The binder covers a sheet of strands and its bordering loops on a DUF7693 domain-containing protein from Halopseudomonas. This surface offers nonpolar side chains, exposed backbone and several acidic groups, and the 79-residue minibinder lays two helices and their connecting loop across it.

Target sequence: MASARDVYQRLKDASLGVVVAHLHDHQRWRDVHSGLVAVEIDGWIVTLNKEAGALDYCAGCLLPDGQQLDSRAWAGRGTDPLELLSVWERARLEQTLAQL

Starting binder: NPIELTPEDRRQIAEFEENKRRIVPNQRRSVRRYRAREGPGAGVSLEEAEREIERFAEVFTEHLFERLRRRSEARRAAQ

Co-folded model of the target and the binder:
Amino acid sequence: MASARDVYQRLKDASLGVVVAHLHDHQRWRDVHSGLVAVEIDGWIVTLNKEAGALDYCAGCLLPDGQQLDSRAWAGRGTDPLELLSVWERARLEQTLAQL
Amino acid sequence: NPIELTPEDRRQIAEFEENKRRIVPNQRRSVRRYRAREGPGAGVSLEEAEREIERFAEVFTEHLFERLRRRSEARRAAQ
């Protein structure tokens, strides 16, 4: 069963350049002030919320096989995938997102 | 208690609705593409996938409005 840690690992890998992240649609990260941006990493579609210019929380993730994860999967059972990132990994992720 | 919305809150709602209009259909296309490539028995059923995509849209909408509700309450308490 996929979990918040699986999503975190993909976000971390993208931030380190181990895998390539792509925009899932035409909305660039840098053009959104508040709202949702979807990125594709390894076939996983990760939807991230931006609030007032900054990375906020992970709204959900669609797996390649159609399984959907969202806040229900980590609320009360663990941590939002973004909270698993270190300060440095989070900064690198935001830099990566800004270049897409 | 009705949520009192600022102009900024209204802009945030509009942005979320635009994102939802964009993201949800893209997720549906991704599921249909996967199933077309891998065969009808691959992964979760199309019906299950559609149900979960609809629930995902509900979950983040609920999250947004809960956040807006808390902002409205905080503004009232500060008056």

All structures and outcomes here are computed, and none has been measured in the laboratory. Every replacement is in the binder, and each variant is built on and compared with the best design so far, initially the starting binder.

Does R22H/A49L raise, lower or preserve predicted binding? Prediction: it lowers it. Binder Arg22, in the first helix, forms a salt bridge with target Asp25 and lies against Gln27, while binder Ala49, in the second, meets target Gly66. Histidine is shorter and mostly neutral, and leucine adds bulk. The variant cannot be placed reliably on the target, and either replacement could be responsible.

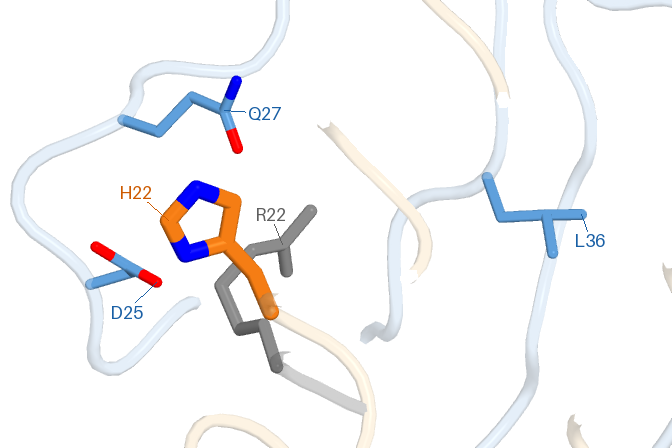
R22H near target Asp25, Gln27 and Leu36, with the old side chain gray, the new one orange and target residues blue. Each close-up shows one of several predicted models, with close polar atoms joined by dashes; some don't hold up in repeat predictions, and the text doesn't count them.

Would H63V make the binder better? Prediction: probably not; it looks worse. Binder His63, in the second helix, rests against target Tyr57 and hydrogen bonds to it. Valine's short side chain cannot form that bond, which may be why no dependable binding arrangement emerges.

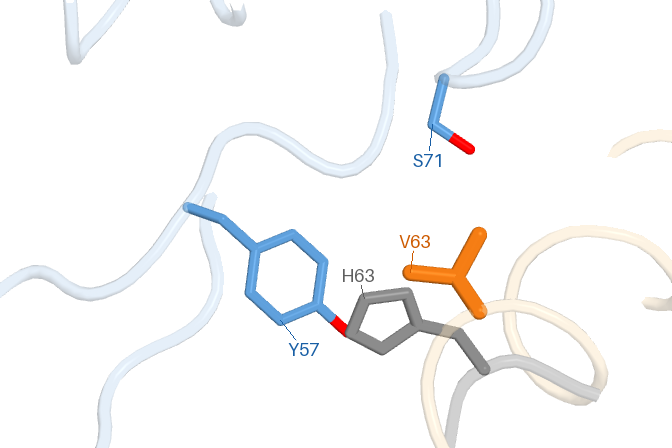
H63V beside target Tyr57 and Ser71.

Is R22M an upgrade? Prediction: no, a downgrade. Methionine keeps much of arginine's length but has no charged, hydrogen-bonding tip to offer target Asp25 and Gln27. That is a plausible cost, though the new contacts are too uncertain to read.

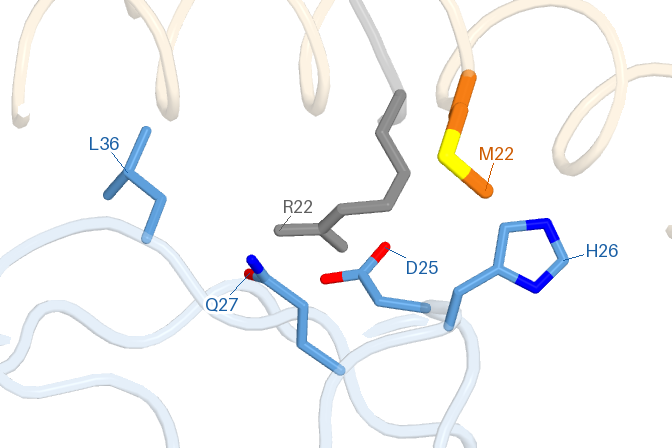
R22M among target Asp25, His26, Gln27 and Leu36.

With I23V/N26R, would you expect a stronger or weaker binder? Prediction: weaker. In the first helix, Ile23 covers target Leu36 and Ala38, and binder Asn26 touches target His24. Valine trims the nonpolar contact surface, while arginine adds length and charge. Without a trustworthy model of the complex, their effects cannot be separated.

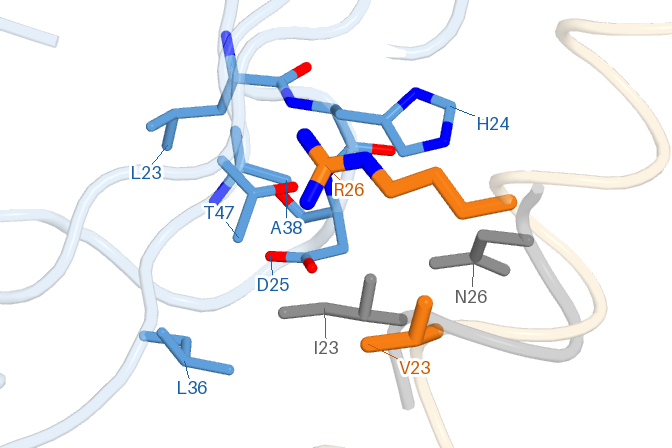
I23V/N26R laid onto the earlier design's pose, near target His24, Asp25, Leu36 and Ala38.

Following H63I, how does the binder compare with the best design so far? Prediction: it binds worse, and its placement is uncertain. Isoleucine is larger than valine but equally unable to hydrogen bond to target Tyr57. Together, the two variants suggest that histidine's flat, polar ring suits this site better than a branched hydrocarbon.

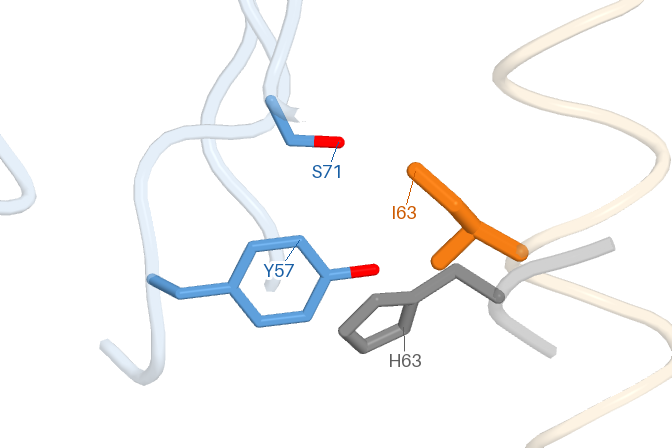
H63I beside target Tyr57 and Ser71.

Does R71Y raise, lower or preserve modelled binding? Prediction: it lowers it. Binder Arg71, late in the second helix, forms a salt bridge with target Glu51. Neutral tyrosine cannot supply that charge pairing, a likely explanation even though its own contacts remain unresolved.

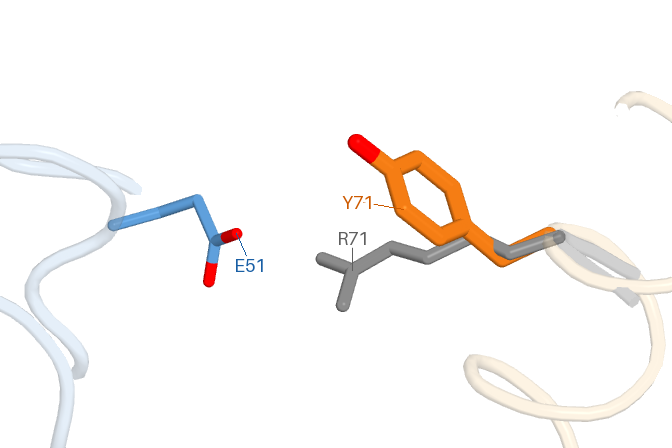
R71Y laid onto the earlier design's pose, beside target Glu51.

Would R22K improve the binder? Prediction: probably not; it looks worse. Lysine retains the positive charge that pairs with target Asp25, yet gives no reliable complex. Charge alone therefore seems insufficient, and arginine's reach or broad, flat tip may matter.

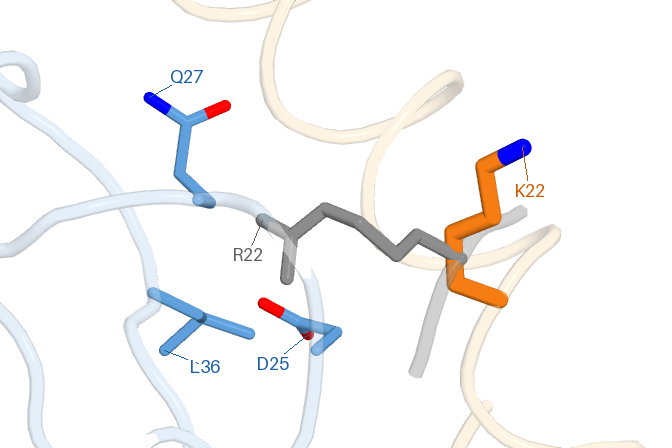
R22K laid onto the earlier design's pose, near target Asp25, Gln27 and Leu36.

Is I23V/V44I an upgrade? Prediction: no, a downgrade, with no clear docking arrangement. Binder Val44, in the loop, touches target Gly66 and shares a backbone hydrogen bond with target Asp65, which isoleucine could in principle keep. Both variants containing I23V fare worse, casting suspicion on reduced packing against target Leu36 and Ala38, but neither isolates it.

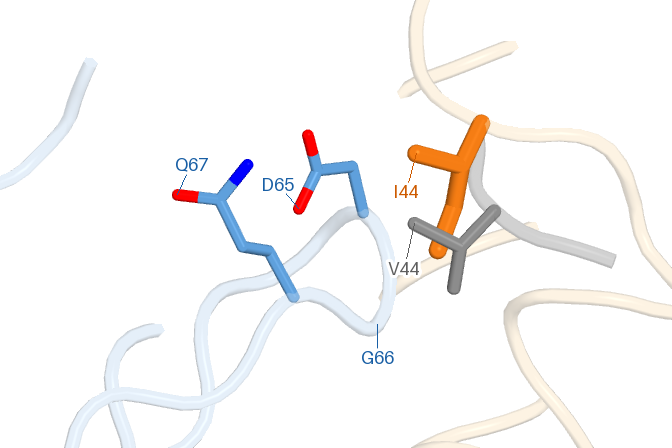
V44I beside target Asp65, Gly66 and Gln67.

If F60A is made, is the binder expected to be stronger or weaker? Prediction: far stronger. Binder Phe60, in the second helix, presses against target Leu36, whereas alanine only grazes Leu36 and Tyr57. Binder Glu15 gains packing and a hydrogen bond to the backbone of target His33, and binder Ile23 reaches target Val37. The binder's Arg22 salt bridge and Val44 backbone bond are lost. Perhaps the bulky ring hinders the helices from settling onto the sheet. F60A is carried forward.

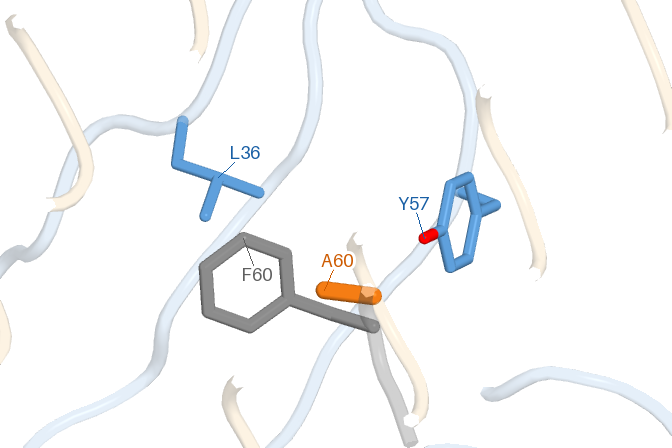
F60A beside target Leu36 and Tyr57.

After E52Y, how does predicted binding compare? Prediction: it is worse. Binder Glu52, in the second helix, now lies against target Gln68 and hydrogen bonds to its backbone. Tyrosine contacts target Leu62 and Gln68 without that bond, and the binder shifts. Its Tyr34 gains contacts around target Glu40, while its Gln12, Glu15 and Ile23 each lose one, suggesting that the ring is accommodated at their expense.

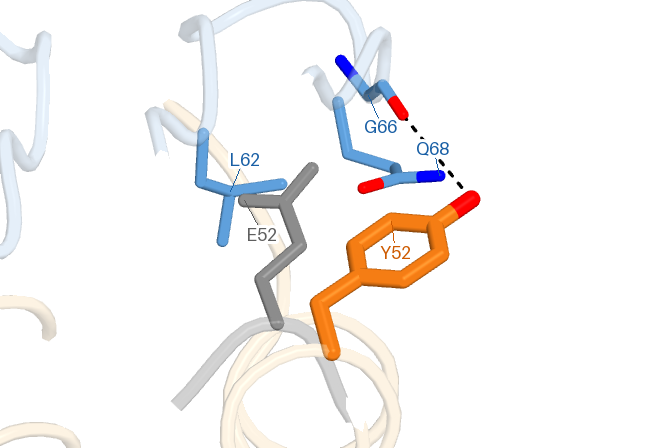
E52Y near target Leu62, Gly66 and Gln68, with the old binder laid onto the new pose.

Does F56W raise, lower or preserve predicted binding? Prediction: it preserves it. Binder Phe56, in the second helix, covers target Thr47, Ala59, Gly60, Gln68 and Asp70. Tryptophan keeps most of this patch, trades Gly60 for Leu36 and hydrogen bonds to the Ala59 backbone. The binder's Arg22 salt bridge and Val44 bond return, but its Glu15 loses contacts. Gains and losses may cancel, and phenylalanine stays.

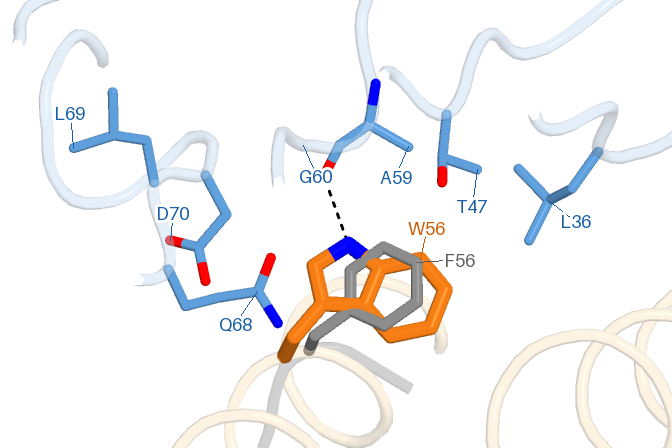
F56W among target Leu36, Thr47, Ala59, Gly60, Gln68 and Asp70.

Would N19Q make the binder better? Prediction: probably, yes. Binder Asn19, in the first helix, touches target Leu36 and hydrogen bonds to its backbone. Glutamine, one carbon longer, keeps both contacts, also bonds to the backbone of target Ser34 and rests on Gly35. The extra reach seems to suit this exposed backbone. Elsewhere, binder Val44 regains its backbone bond and binder Gln27 bonds to target Gln68, while binder Glu15 loses contacts. N19Q is kept.

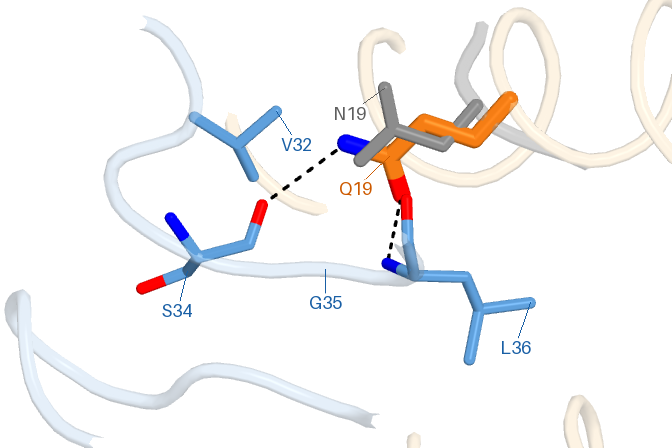
N19Q alongside target Val32, Ser34, Gly35 and Leu36.

Is N26L/E52G an upgrade? Prediction: yes, an upgrade. Binder Asn26 by now hydrogen bonds to the backbone of target His24; leucine gives up that bond but spans target His24 and Ile45. Binder Glu52 sits on target Gln68 near the likewise negative Asp70, whereas glycine hardly reaches Gln68. Added nonpolar packing, relief of repulsion or both could explain the gain. Both replacements are carried forward.

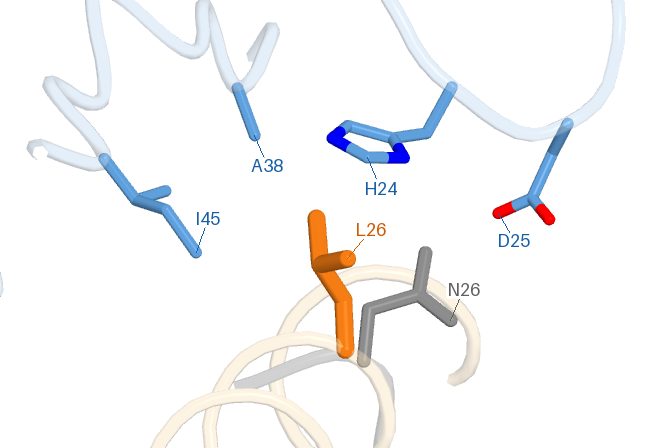
N26L among target His24, Asp25, Ala38 and Ile45.

With R67I, would you expect a stronger or weaker binder? Prediction: neither; it is comparable to before. Binder Arg67, in the second helix, forms salt bridges with target Glu51 and Asp56. Isoleucine merely leans on Glu51, so those bridges appear to contribute little overall. Arginine stays.

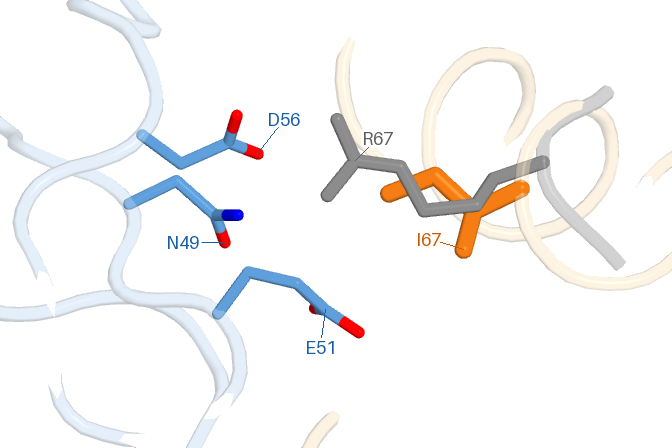
R67I near target Asn49, Glu51 and Asp56.

Following R33A, how does the binder compare with the best design so far? Prediction: it binds comparably. Binder Arg33, in the first helix, only brushes target Glu40, and alanine makes no lasting contact. There seems little to lose here, and the replacement is not adopted.

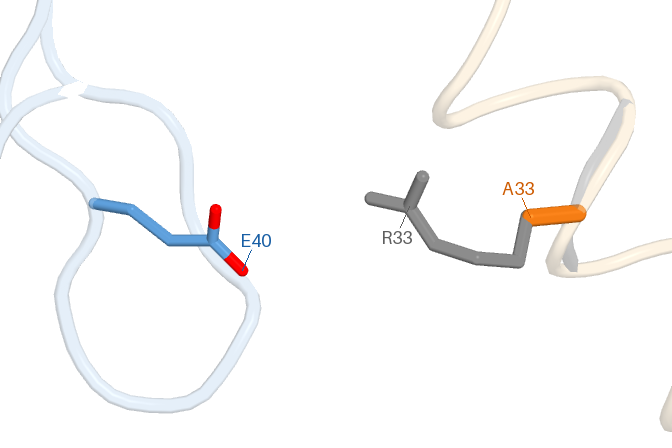
R33A near target Glu40.

Does G52F raise, lower or preserve computed binding? Prediction: it lowers it. Unlike glycine, phenylalanine lies against target Gln67 and Gln68, and its backbone hydrogen bonds to Gln68. However, first-helix contacts rearrange, with binder Gln19, Arg22 and Ile23 losing their links to target Ser34, Asp25 and Ala38, respectively. As with tyrosine, a ring here seems to disturb the interface elsewhere.

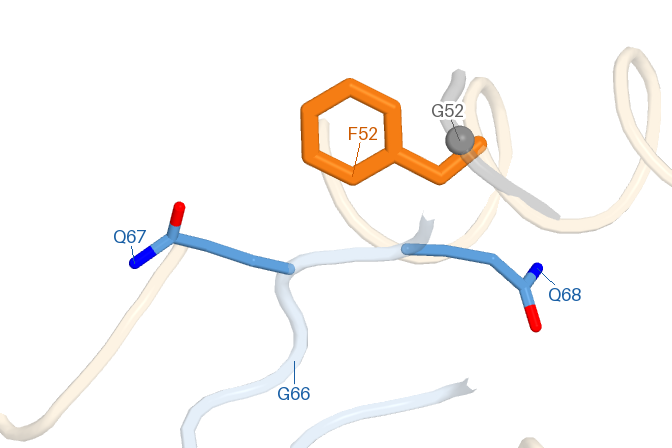
G52F beside target Gly66, Gln67 and Gln68.

Would R67S improve the binder? Prediction: probably not; it looks unchanged. Little serine loses both salt bridges to target Glu51 and Asp56 and holds no persistent contact. This supports the inference that the position is tolerant, though arginine is retained.

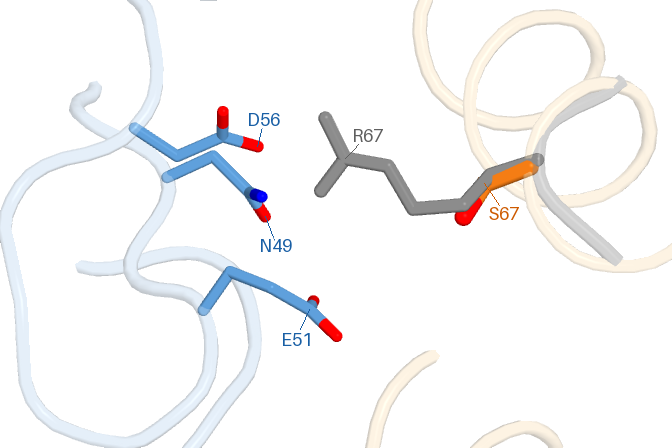
R67S near target Asn49, Glu51 and Asp56.

Is A49K an upgrade? Prediction: no, a downgrade. Binder Ala49 now only skims target Gly66. Lysine makes fuller contact, but binder Gln19 exchanges its bonds to the backbone of target Ser34 and Leu36 for one to target Gln27. Added bulk may nudge the binder out of register, which would also fit the earlier variant containing A49L.

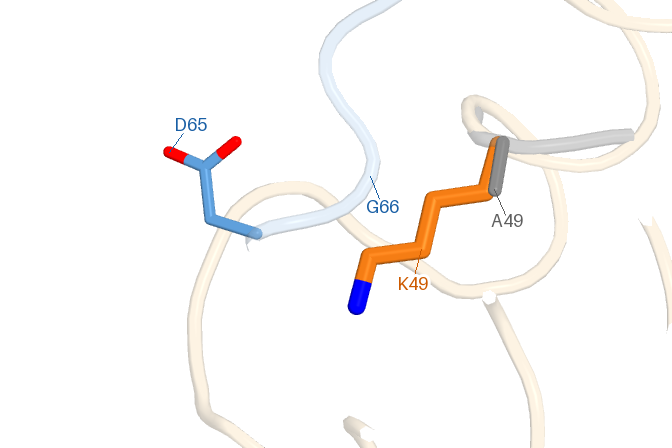
A49K beside target Asp65 and Gly66.

If R67K is made, is the binder expected to be stronger or weaker? Prediction: neither; it is about the same. Lysine reproduces arginine's salt bridges to target Glu51 and Asp56. Keeping or removing the charge thus appears to matter little, and arginine remains.

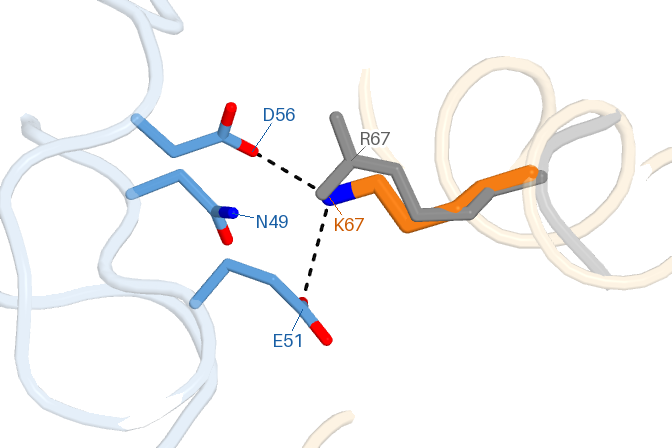
R67K near target Asn49, Glu51 and Asp56.

The best design overall carries N19Q/N26L/E52G/F60A. It is predicted to bind far better than the start, with a confidently modelled interface.

Final sequence: NPIELTPEDRRQIAEFEEQKRRIVPLQRRSVRRYRAREGPGAGVSLEEAERGIERFAEVATEHLFERLRRRSEARRAAQ

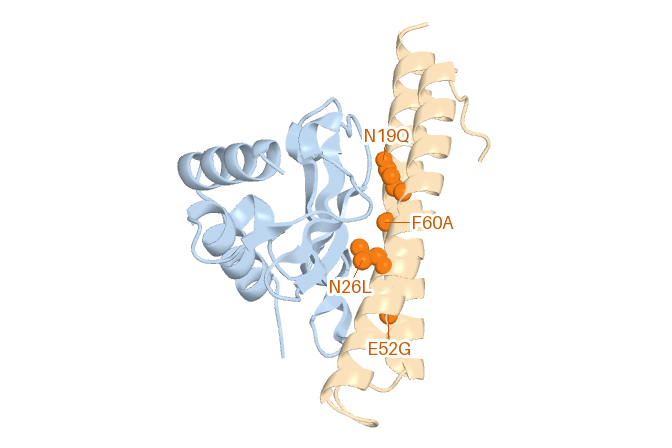
The final complex, with the target pale blue, the binder pale orange and side chains that differ from the start as orange spheres.

What, then, does this target want? Along the binder's first helix, the predictions favor glutamine at 19 to reach the backbone of target Ser34 and Leu36, and arginine at 22 beside target Asp25. They also favor isoleucine at 23 over target Leu36 and Ala38, and leucine at 26 against target His24 and Ile45, although both preferences rest on paired replacements. In the binder's loop, Val44 pairs its backbone with that of target Asp65.

Along the second helix, the predictions favor an aromatic ring at 56 over the sheet, histidine at 63 against target Tyr57, and arginine at 71 opposite target Glu51. Binder positions 33 and 67 tolerate the replacements tried. Small residues are favored at 49, 52 and especially 60, so avoid bulk there, since a fuller local contact can come at the cost of the first helix's modelled fit.